# Changing an antibody against a bacterial CPCC protein

The target is a cysteine-rich CPCC domain-containing protein from bacteria. Its site lies near the C-terminal end of the sequence shown, in an arginine-rich stretch of helix and loop.

Target sequence: MHHRKQAAGMTSDPQDSPLPCPCCDRKTLGERGGYEICAVCGWEDDGQDDDNADEVLGGPNGALSLTQARVNYRQFGASARERVTRVRPPRPDEL

Starting antibody Fv: VH: QITLKESGPTLVKPTQTLTLTCTFSGFSLDTAFVLLSWIRQPPGKALEWLALIFGDGYKENNPSLKSRLTVTKDTSKNQVVLTMTNMDPVDTATYYCARIYSPPGIDYWGQGTLVTVSS VL: DIQMTQSPSSLSTSVGDRVTITCRASQGIDDNVAWYQQKPGKAPKLLIYEASTLESGVASRFSGSGSGTDFTFTISSLQPEDVATYFCQQLYSLHLTFGQGTKLEIK

Structure prediction before any mutation:
Amino acid sequence: MHHRKQAAGMTSDPQDSPLPCPCCDRKTLGERGGYEICAVCGWEDDGQDDDNADEVLGGPNGALSLTQARVNYRQFGASARERVTRVRPPRPDEL
Amino acid sequence: QITLKESGPTLVKPTQTLTLTCTFSGFSLDTAFVLLSWIRQPPGKALEWLALIFGDGYKENNPSLKSRLTVTKDTSKNQVVLTMTNMDPVDTATYYCARIYSPPGIDYWGQGTLVTVSS
Amino acid sequence: DIQMTQSPSSLSTSVGDRVTITCRASQGIDDNVAWYQQKPGKAPKLLIYEASTLESGVASRFSGSGSGTDFTFTISSLQPEDVATYFCQQLYSLHLTFGQGTKLEIK
Repeated sequence: MHHRKQAAGMTSDPQDSPLPCPCCDRKTLGERGGYEICAVCGWEDDGQDDDNADEVLGGPNGALSLTQARVNYRQFGASARERVTRVRPPRPDEL
Repeated sequence: QITLKESGPTLVKPTQTLTLTCTFSGFSLDTAFVLLSWIRQPPGKALEWLALIFGDGYKENNPSLKSRLTVTKDTSKNQVVLTMTNMDPVDTATYYCARIYSPPGIDYWGQGTLVTVSS
Repeated sequence: DIQMTQSPSSLSTSVGDRVTITCRASQGIDDNVAWYQQKPGKAPKLLIYEASTLESGVASRFSGSGSGTDFTFTISSLQPEDVATYFCQQLYSLHLTFGQGTKLEIK
């Protein structure tokens, strides 16, 4: 037996509920894996998450793995140093 | 109250090394997402970025001045030091110490110190 | 480096007039632009960041707009105390760069 919310078109509209960025955990993304740039940390969401966080995919984040981006965010407030001046603090509704 | 103040010599001869100290208060450079930057302005001319330093010691220098610049910090003293070698009369400018903090912008500036390079 | 081309270099106008200053970036920089006011003998003062967000305590006659490469700074009604030089600055790159400045005077 499975839940019918999947068949009812749940979460097909990315505007309904922002999703957490896998780098900073702030609710800044309209969808996962859509290459949206997180306004809080600067991570460009290529679909990476915990199960492949150590991989360098070589896409929009270049040589940066999600694991390293998470460390960077805790250390200096952005996914990479070159993005530090492009980001902002999280808003209350993004926590 | 956040303040920054530049100190050092106001007259330097050509070829000498300039050393300027920025003493700041009201914030910690060890706080995440706080950068401190050196910026200069020749009389009547545009601002020119020189260097910046993160609280963890990571730094960037203006590549047009590359090996002439050294930036160091002593966070226990709330100080950042700029060293600039081989000074020339074209380096005559007001030198500013400034803070970059989120949201992105230079939100606090020192009053600046005019450094004249002349024989 | 990202060049910021600012115009005009100087502007003389009357109290109450609308003032418009523009900056063009040599590449796309999203909204990563700040605007500063600098009075003679003083350090610059931040007026606007993120292209259009007014810094706290700044008068509402100042505004900014634009994204990408073309940015505009506006004073809706010029006041005597607004005589200053105004600068744009990009913060897209850690290699910060400034516009050449616009010297604003009253006729």

All structures and outcomes here come from computation, not measurement, and real binding may differ. Antibody residues are marked HC (heavy chain) or LC (light chain) and numbered sequentially along each chain. Unmarked residues are the target's.

At the start, the heavy chain meets Gln75, Phe76, Arg81, Val84 and Thr85, while the light chain meets Arg81, Glu82, Thr85 and Arg86. Each candidate is made from, and compared with, the best so far: the working design.

## HC p.Tyr58Arg + LC p.Leu91Lys + LC p.Tyr92Thr

HC Tyr58 rests against Arg81, LC Leu91 has a backbone hydrogen bond to Thr85, and LC Tyr92 has one to Arg86, which it also lies against. How is binding affected by these changes?

Negatively, and by a lot, in the prediction. No reliable pose emerges, so the new contacts are unknown. Added positive charge may be repelled by the target's arginines.

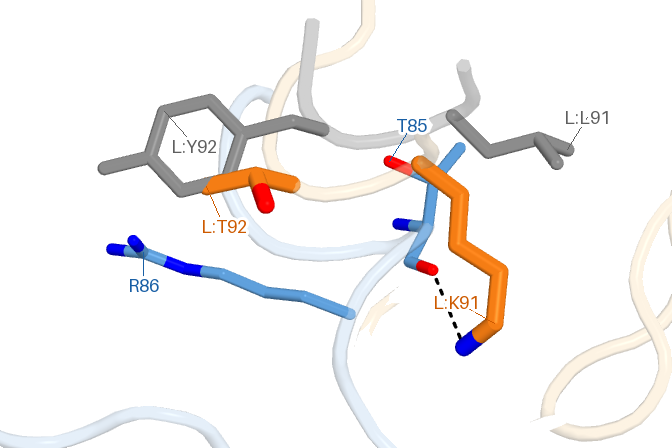
LC p.Leu91Lys + LC p.Tyr92Thr beside Thr85 and Arg86, with old side chains gray, new ones orange and target residues blue. Throughout, dashed lines are the polar contacts of just the one model drawn; the text goes by what most predictions agree on, which may be fewer bonds.

## HC p.Tyr58Asn + HC p.Pro104Trp + LC p.Tyr92Asp

HC Tyr58 contacts Arg81, HC Pro104 contacts Thr85, and LC Tyr92 holds Arg86. Would this candidate be preferred over the working design?

No, the working design is predicted to bind far better. HC Asn58 still meets Arg81, HC Trp104 grazes Pro89, and LC Asp92 trades packing and a backbone bond for a salt bridge with Arg86. That charge pair apparently cannot offset the combined losses.

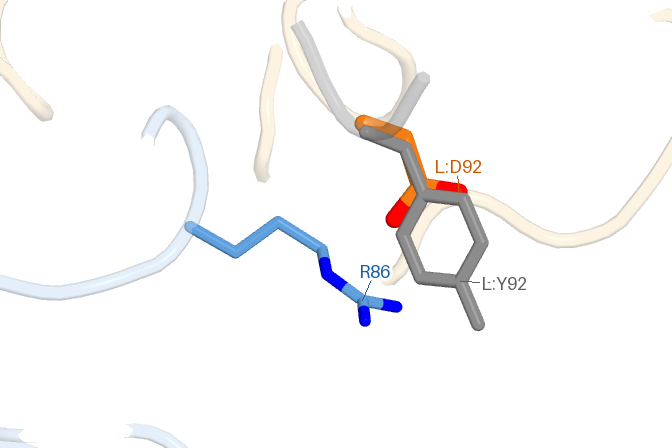
LC p.Tyr92Asp beside Arg86.

## HC p.Phe54Glu + HC p.Asp56Arg + LC p.Leu91Val

HC Phe54 nestles among Phe76, Arg81 and Val84. HC Asp56 hydrogen-bonds to Gln75 and forms a salt bridge with Arg81, and LC Leu91 bonds to Thr85. Would skipping this candidate mean missing a better binder?

No, predicted binding falls sharply, with no dependable pose. Plausibly, glutamate suits the nonpolar patch poorly, and arginine turns attraction to Arg81 into repulsion.

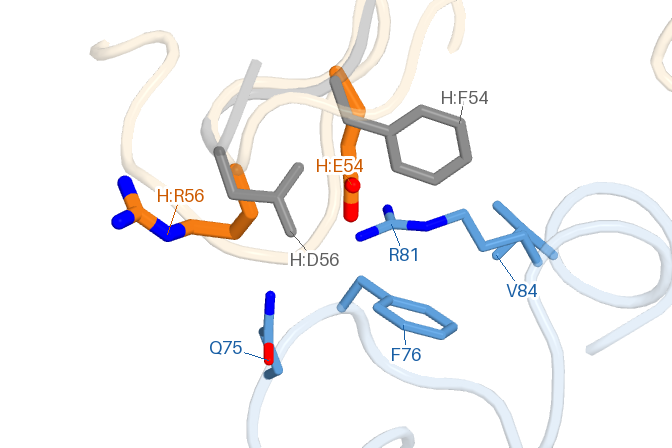
HC p.Asp56Arg + HC p.Phe54Glu laid onto the earlier pose, with Gln75, Phe76, Arg81 and Val84.

## HC p.Ser102Gly + HC p.Pro103Glu

In CDR-H3, HC Ser102 skims Val87, Arg88 and Pro89, while HC Pro103 has no lasting contact. Is the binder improved by this pair?

It appears so: predicted binding rises, and both changes carry forward. HC Gly102 brushes Val84, Thr85 and Val87. HC Glu103 lies along Arg86, Val87 and Arg88, bonding backbone to backbone with Val87. HC Phe33 also gains a backbone bond with Phe76 and packing against Arg88. A more flexible, acidic loop probably fits this basic stretch better, though neither change is tested alone.

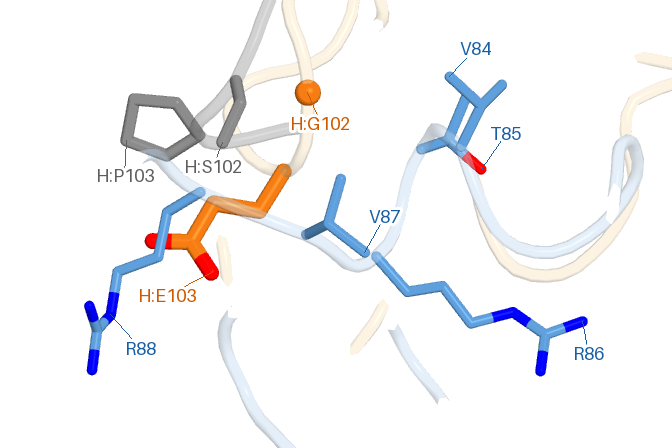
HC p.Pro103Glu + HC p.Ser102Gly with Val84 through Arg88, the old binder laid onto the new pose.

## HC p.Ala32Pro + HC p.Glu103Ile + LC p.Asn32Ser

HC Ala32 grazes Phe76 and Gly77, HC Glu103 runs along Arg86 to Arg88, and LC Asn32 meets Arg86. How does binding respond?

It is predicted to weaken greatly. HC Pro32 has no stable contact, LC Ser32 only brushes Arg86, and HC Ile103 moves to Pro89, losing the Val87 bond. HC Phe33 loses its backbone bond too. New packing elsewhere on Phe76 and Arg88 seems a poor substitute for those bonds.

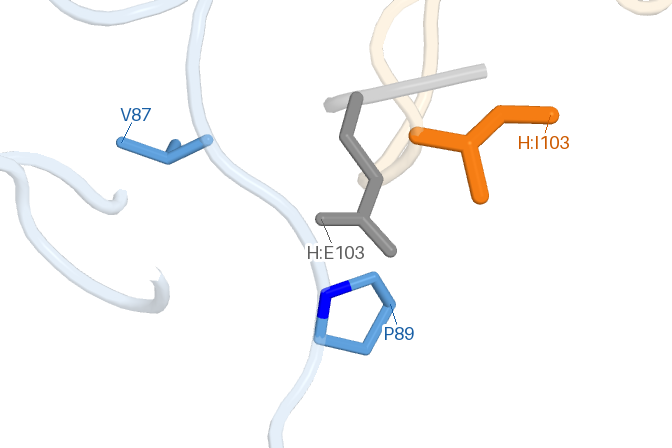
HC p.Glu103Ile with Val87 and Pro89, the old binder laid onto the new pose.

## HC p.Ala32Pro + HC p.Phe33Leu + LC p.His95Pro

In CDR-H1, HC Ala32 skims Phe76 and Gly77, while HC Phe33 bonds to Phe76 and contacts Gly77 and Val87 through Pro89. LC His95 has no steady partner. Would this candidate be favored over the working design?

Yes, it is expected to bind better, and it becomes the working design. HC Pro32 and HC Leu33 keep their predecessors' contacts, LC Pro95 gains none, and LC Leu94 lets go of Arg81 and Glu82. The contacts do not explain the gain.

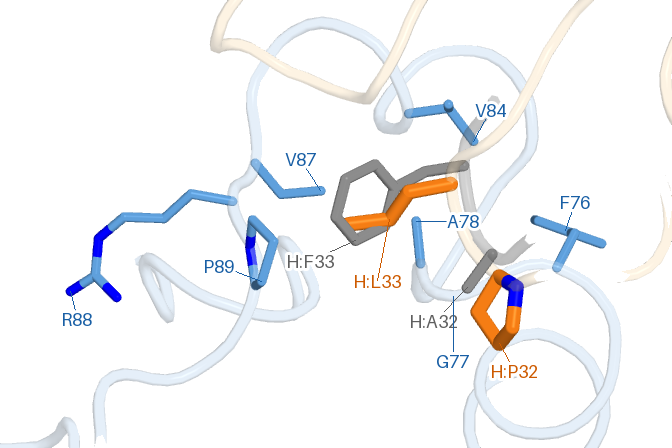
HC p.Phe33Leu + HC p.Ala32Pro with Phe76, Gly77 and Val87 through Pro89.

## HC p.Pro32Leu + HC p.Phe54Thr

HC Pro32 lightly touches Phe76 and Gly77, and HC Phe54 in CDR-H2 spans Phe76, Arg81 and Val84. Would leaving this pair out cost a better binder?

No, modelled binding declines steeply. HC Leu32 now leans on Phe76, but HC Thr54 holds nothing steadily, and HC Leu33 loses its backbone bond. Threonine is probably too small to replace the aromatic ring.

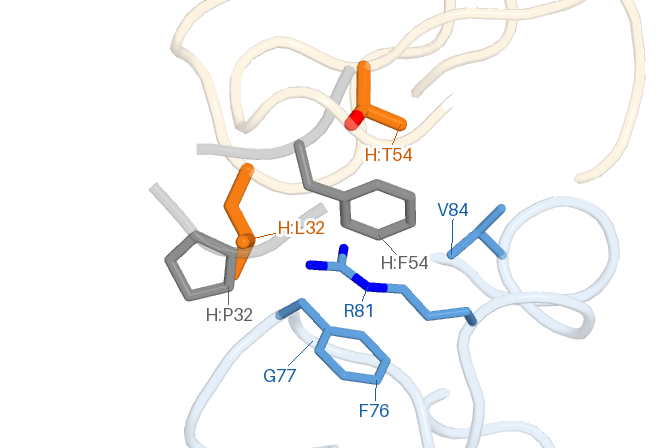
HC p.Pro32Leu + HC p.Phe54Thr with Phe76, Gly77, Arg81 and Val84.

## HC p.Ile100Phe + LC p.Ser93Phe

HC Ile100 just reaches Thr85, and LC Ser93 just reaches Arg86. Do phenylalanines here improve the binder?

It appears not; predicted binding worsens. HC Phe100 sits more fully against Thr85, while LC Phe93 still only grazes Arg86. These contacts offer no clear reason for the decline.

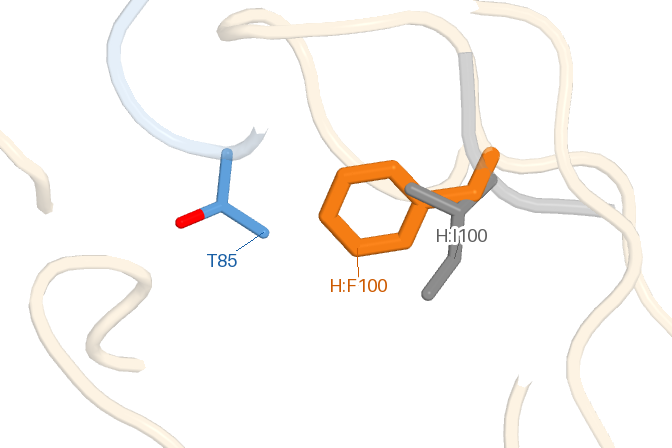
HC p.Ile100Phe beside Thr85.

## HC p.Leu33His + HC p.Asp56Asn + HC p.Tyr101Val

HC Leu33 links Phe76 and Gly77 with Val87 through Pro89, HC Asp56 engages Gln75 and Arg81, and HC Tyr101 rests on Pro89. How is binding affected?

Very negatively, by prediction, and no trustworthy pose results. Asparagine cannot form the Arg81 salt bridge, and the other changes may loosen packing around Pro89, but their shares cannot be separated.

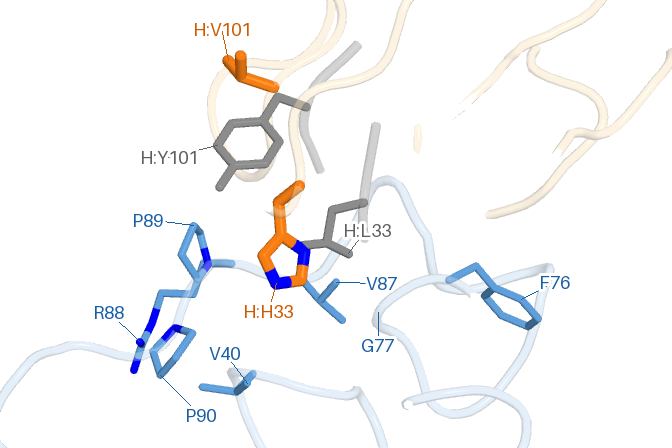
HC p.Leu33His + HC p.Tyr101Val with Phe76, Gly77 and Val87 through Pro90.

## LC p.Asp31Thr + LC p.Asn32Ser + LC p.Leu94Ser

LC Asn32 now only brushes Thr85 and Arg86, while LC Asp31 and LC Leu94 lack lasting contacts. Would this candidate be preferred for engaging the target?

Yes, it is predicted to bind better, and all three changes stay. LC Ser32 grazes Arg86 and the other two remain unengaged, so the contacts leave the gain unexplained. Like HC Pro32, LC Ser32 also appeared in a much weaker candidate: a group's outcome is no verdict on each member.

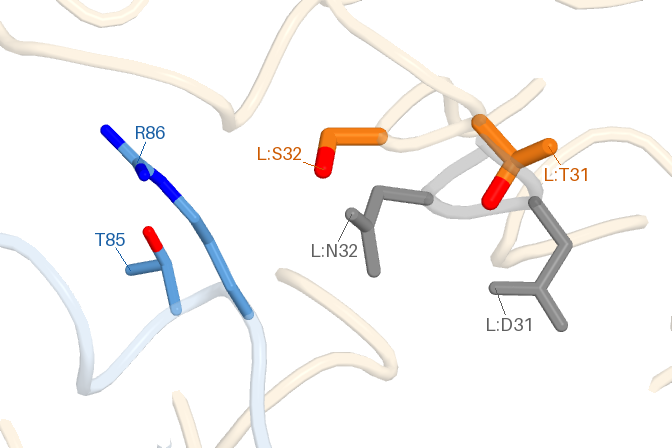
LC p.Asn32Ser + LC p.Asp31Thr with Thr85 and Arg86.

## HC p.Tyr58Trp + HC p.Glu103Thr

HC Tyr58 lies against Arg81, and HC Glu103 against Arg86 through Arg88. Would passing over this pair mean missing a better binder?

No, computed binding declines. HC Trp58 keeps Arg81, and HC Thr103 keeps Arg88 and the Val87 backbone bond but stops packing against Arg86 and Val87. Nearby contacts with Phe76 and Thr85 also shift. Glutamate's length and charge may matter beyond the backbone bond, though the tryptophan could share the blame.

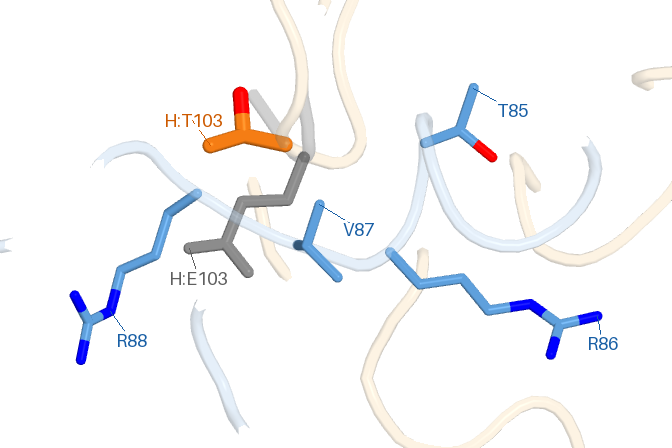
HC p.Glu103Thr with Thr85 through Arg88.

## HC p.Pro32Thr + HC p.Leu33Met + HC p.Tyr101His

HC Pro32 skims Phe76 and Gly77, HC Leu33 bonds to Phe76 and reaches across to Pro89, and HC Tyr101 also meets Pro89. Is the binder improved by these changes?

It appears not; predicted binding is far worse. HC Thr32 settles against Phe76 and HC Met33 keeps most contacts, but HC His101 leaves Pro89. HC Glu103 loses packing with Arg86 and Val87, and LC Leu91 with Thr85. The tyrosine may help seat CDR-H3.

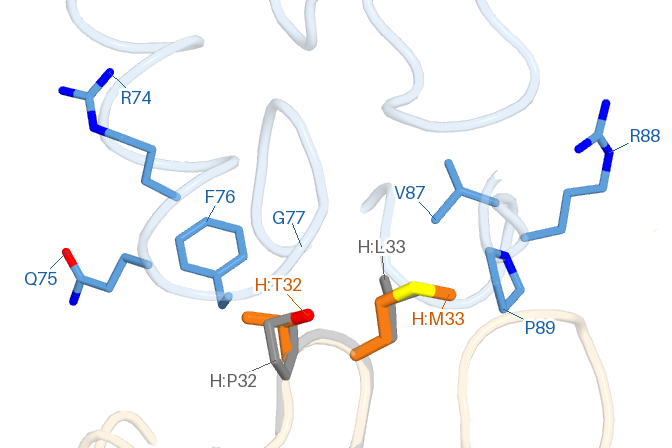
HC p.Leu33Met + HC p.Pro32Thr with Arg74 through Gly77 and Val87 through Pro89.

## LC p.Tyr92Trp

In CDR-L3, LC Tyr92 lies against Arg86 and has a backbone hydrogen bond to it. How is binding affected by tryptophan?

It isn't, really, in the prediction, so tyrosine stays. LC Trp92 makes the same contacts, probably because either ring offers arginine a flat face and the backbone bond needs neither in particular.

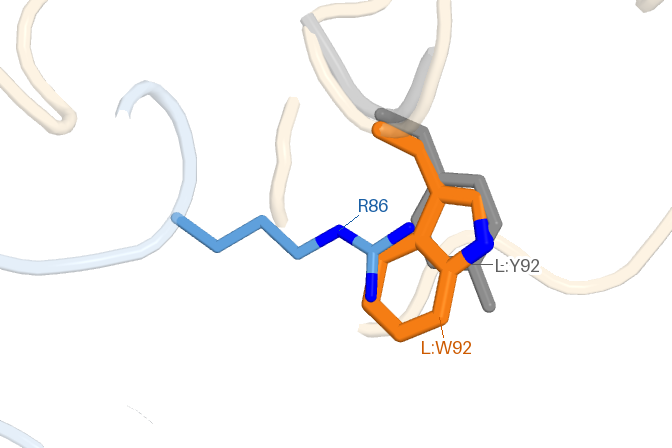
LC p.Tyr92Trp beside Arg86.

## HC p.Pro104Glu

HC Pro104 in CDR-H3 no longer has a steady target contact. Would glutamate here be preferred over the working design?

Yes, it is predicted to bind better and is kept. HC Glu104 has no steady contact either, and packing is lost between HC Leu33 and Val84 and between LC Leu91 and Thr85. Contacts do not explain the gain, but longer-range attraction to the arginines, or a freer loop, might.

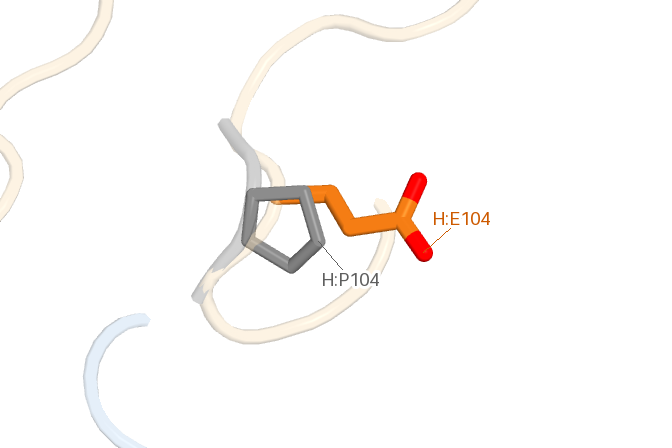
HC p.Pro104Glu, with no target residue near enough to draw.

## HC p.Tyr58Phe + HC p.Gly102Lys + LC p.Tyr92Phe

HC Tyr58 meets Arg81, LC Tyr92 meets Arg86, and HC Gly102 brushes Val84, Thr85 and Val87. Would omitting this candidate forfeit a better binder?

No, predicted binding drops greatly. Both phenylalanines keep the tyrosines' contacts. HC Lys102 meets Pro89 as HC Tyr101 loses it, and HC Leu33 shifts from Arg88 to Val84 and Val87. A long, positive side chain may disturb the loop's fit, though it is not tested alone.

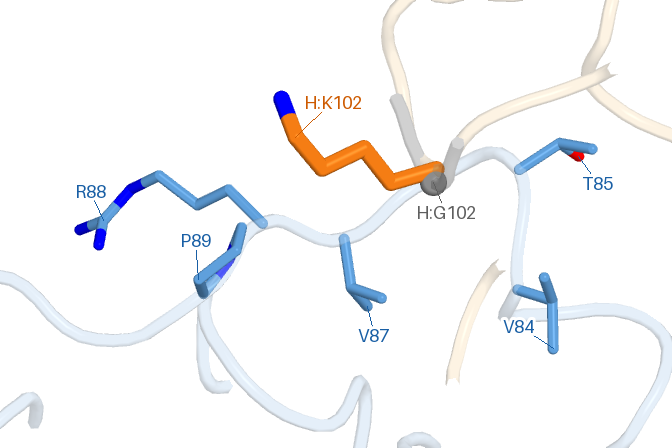
HC p.Gly102Lys with Val84, Thr85 and Val87 through Pro89.

## What does this target want from a binder?

The best design carries HC p.Ala32Pro + HC p.Phe33Leu + HC p.Ser102Gly + HC p.Pro103Glu + HC p.Pro104Glu + LC p.Asp31Thr + LC p.Asn32Ser + LC p.Leu94Ser + LC p.His95Pro. It is predicted to bind far better than the start, with a confidently modelled interface.

Final sequence: VH: QITLKESGPTLVKPTQTLTLTCTFSGFSLDTPLVLLSWIRQPPGKALEWLALIFGDGYKENNPSLKSRLTVTKDTSKNQVVLTMTNMDPVDTATYYCARIYGEEGIDYWGQGTLVTVSS VL: DIQMTQSPSSLSTSVGDRVTITCRASQGIDTSVAWYQQKPGKAPKLLIYEASTLESGVASRFSGSGSGTDFTFTISSLQPEDVATYFCQQLYSSPLTFGQGTKLEIK

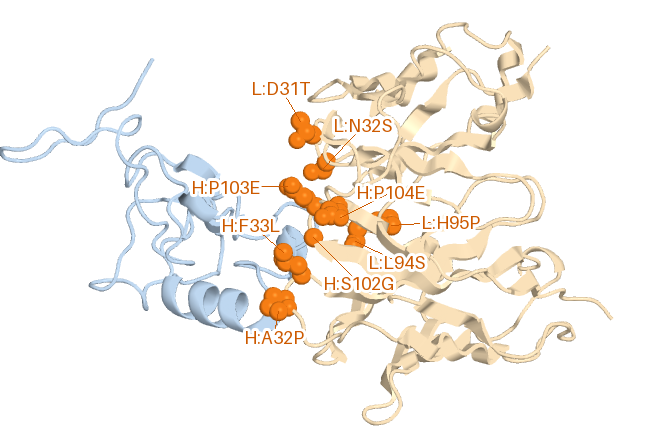
The whole final complex, with the target pale blue, the binder pale orange and side chains that differ from the start as orange spheres.

On the helical side, the predictions favor an aromatic HC Phe54 against Phe76, Arg81 and Val84, a nonpolar HC Leu35 on Val84, and an acidic HC Asp56 alongside HC Tyr58 at Arg81. Hydrophobic HC Leu33 connects Phe76 with the target's loop.

Along that loop, they favor backbone bonds from LC Leu91, LC Tyr92 and HC Glu103 to Thr85, Arg86 and Val87 respectively, with tyrosine or tryptophan serving about equally at LC 92. CDR-H3 fares best with tyrosine at HC 101 against Pro89, tiny glycine at HC 102, and glutamates at HC 103 and HC 104.

They disfavor adding positive charge near the arginines, removing the ring at HC 54 or the acid at HC 56, and replacing HC Tyr101 or HC Glu103. These cautions are inferred from grouped changes, and only HC p.Pro104Glu shows a predicted gain on its own.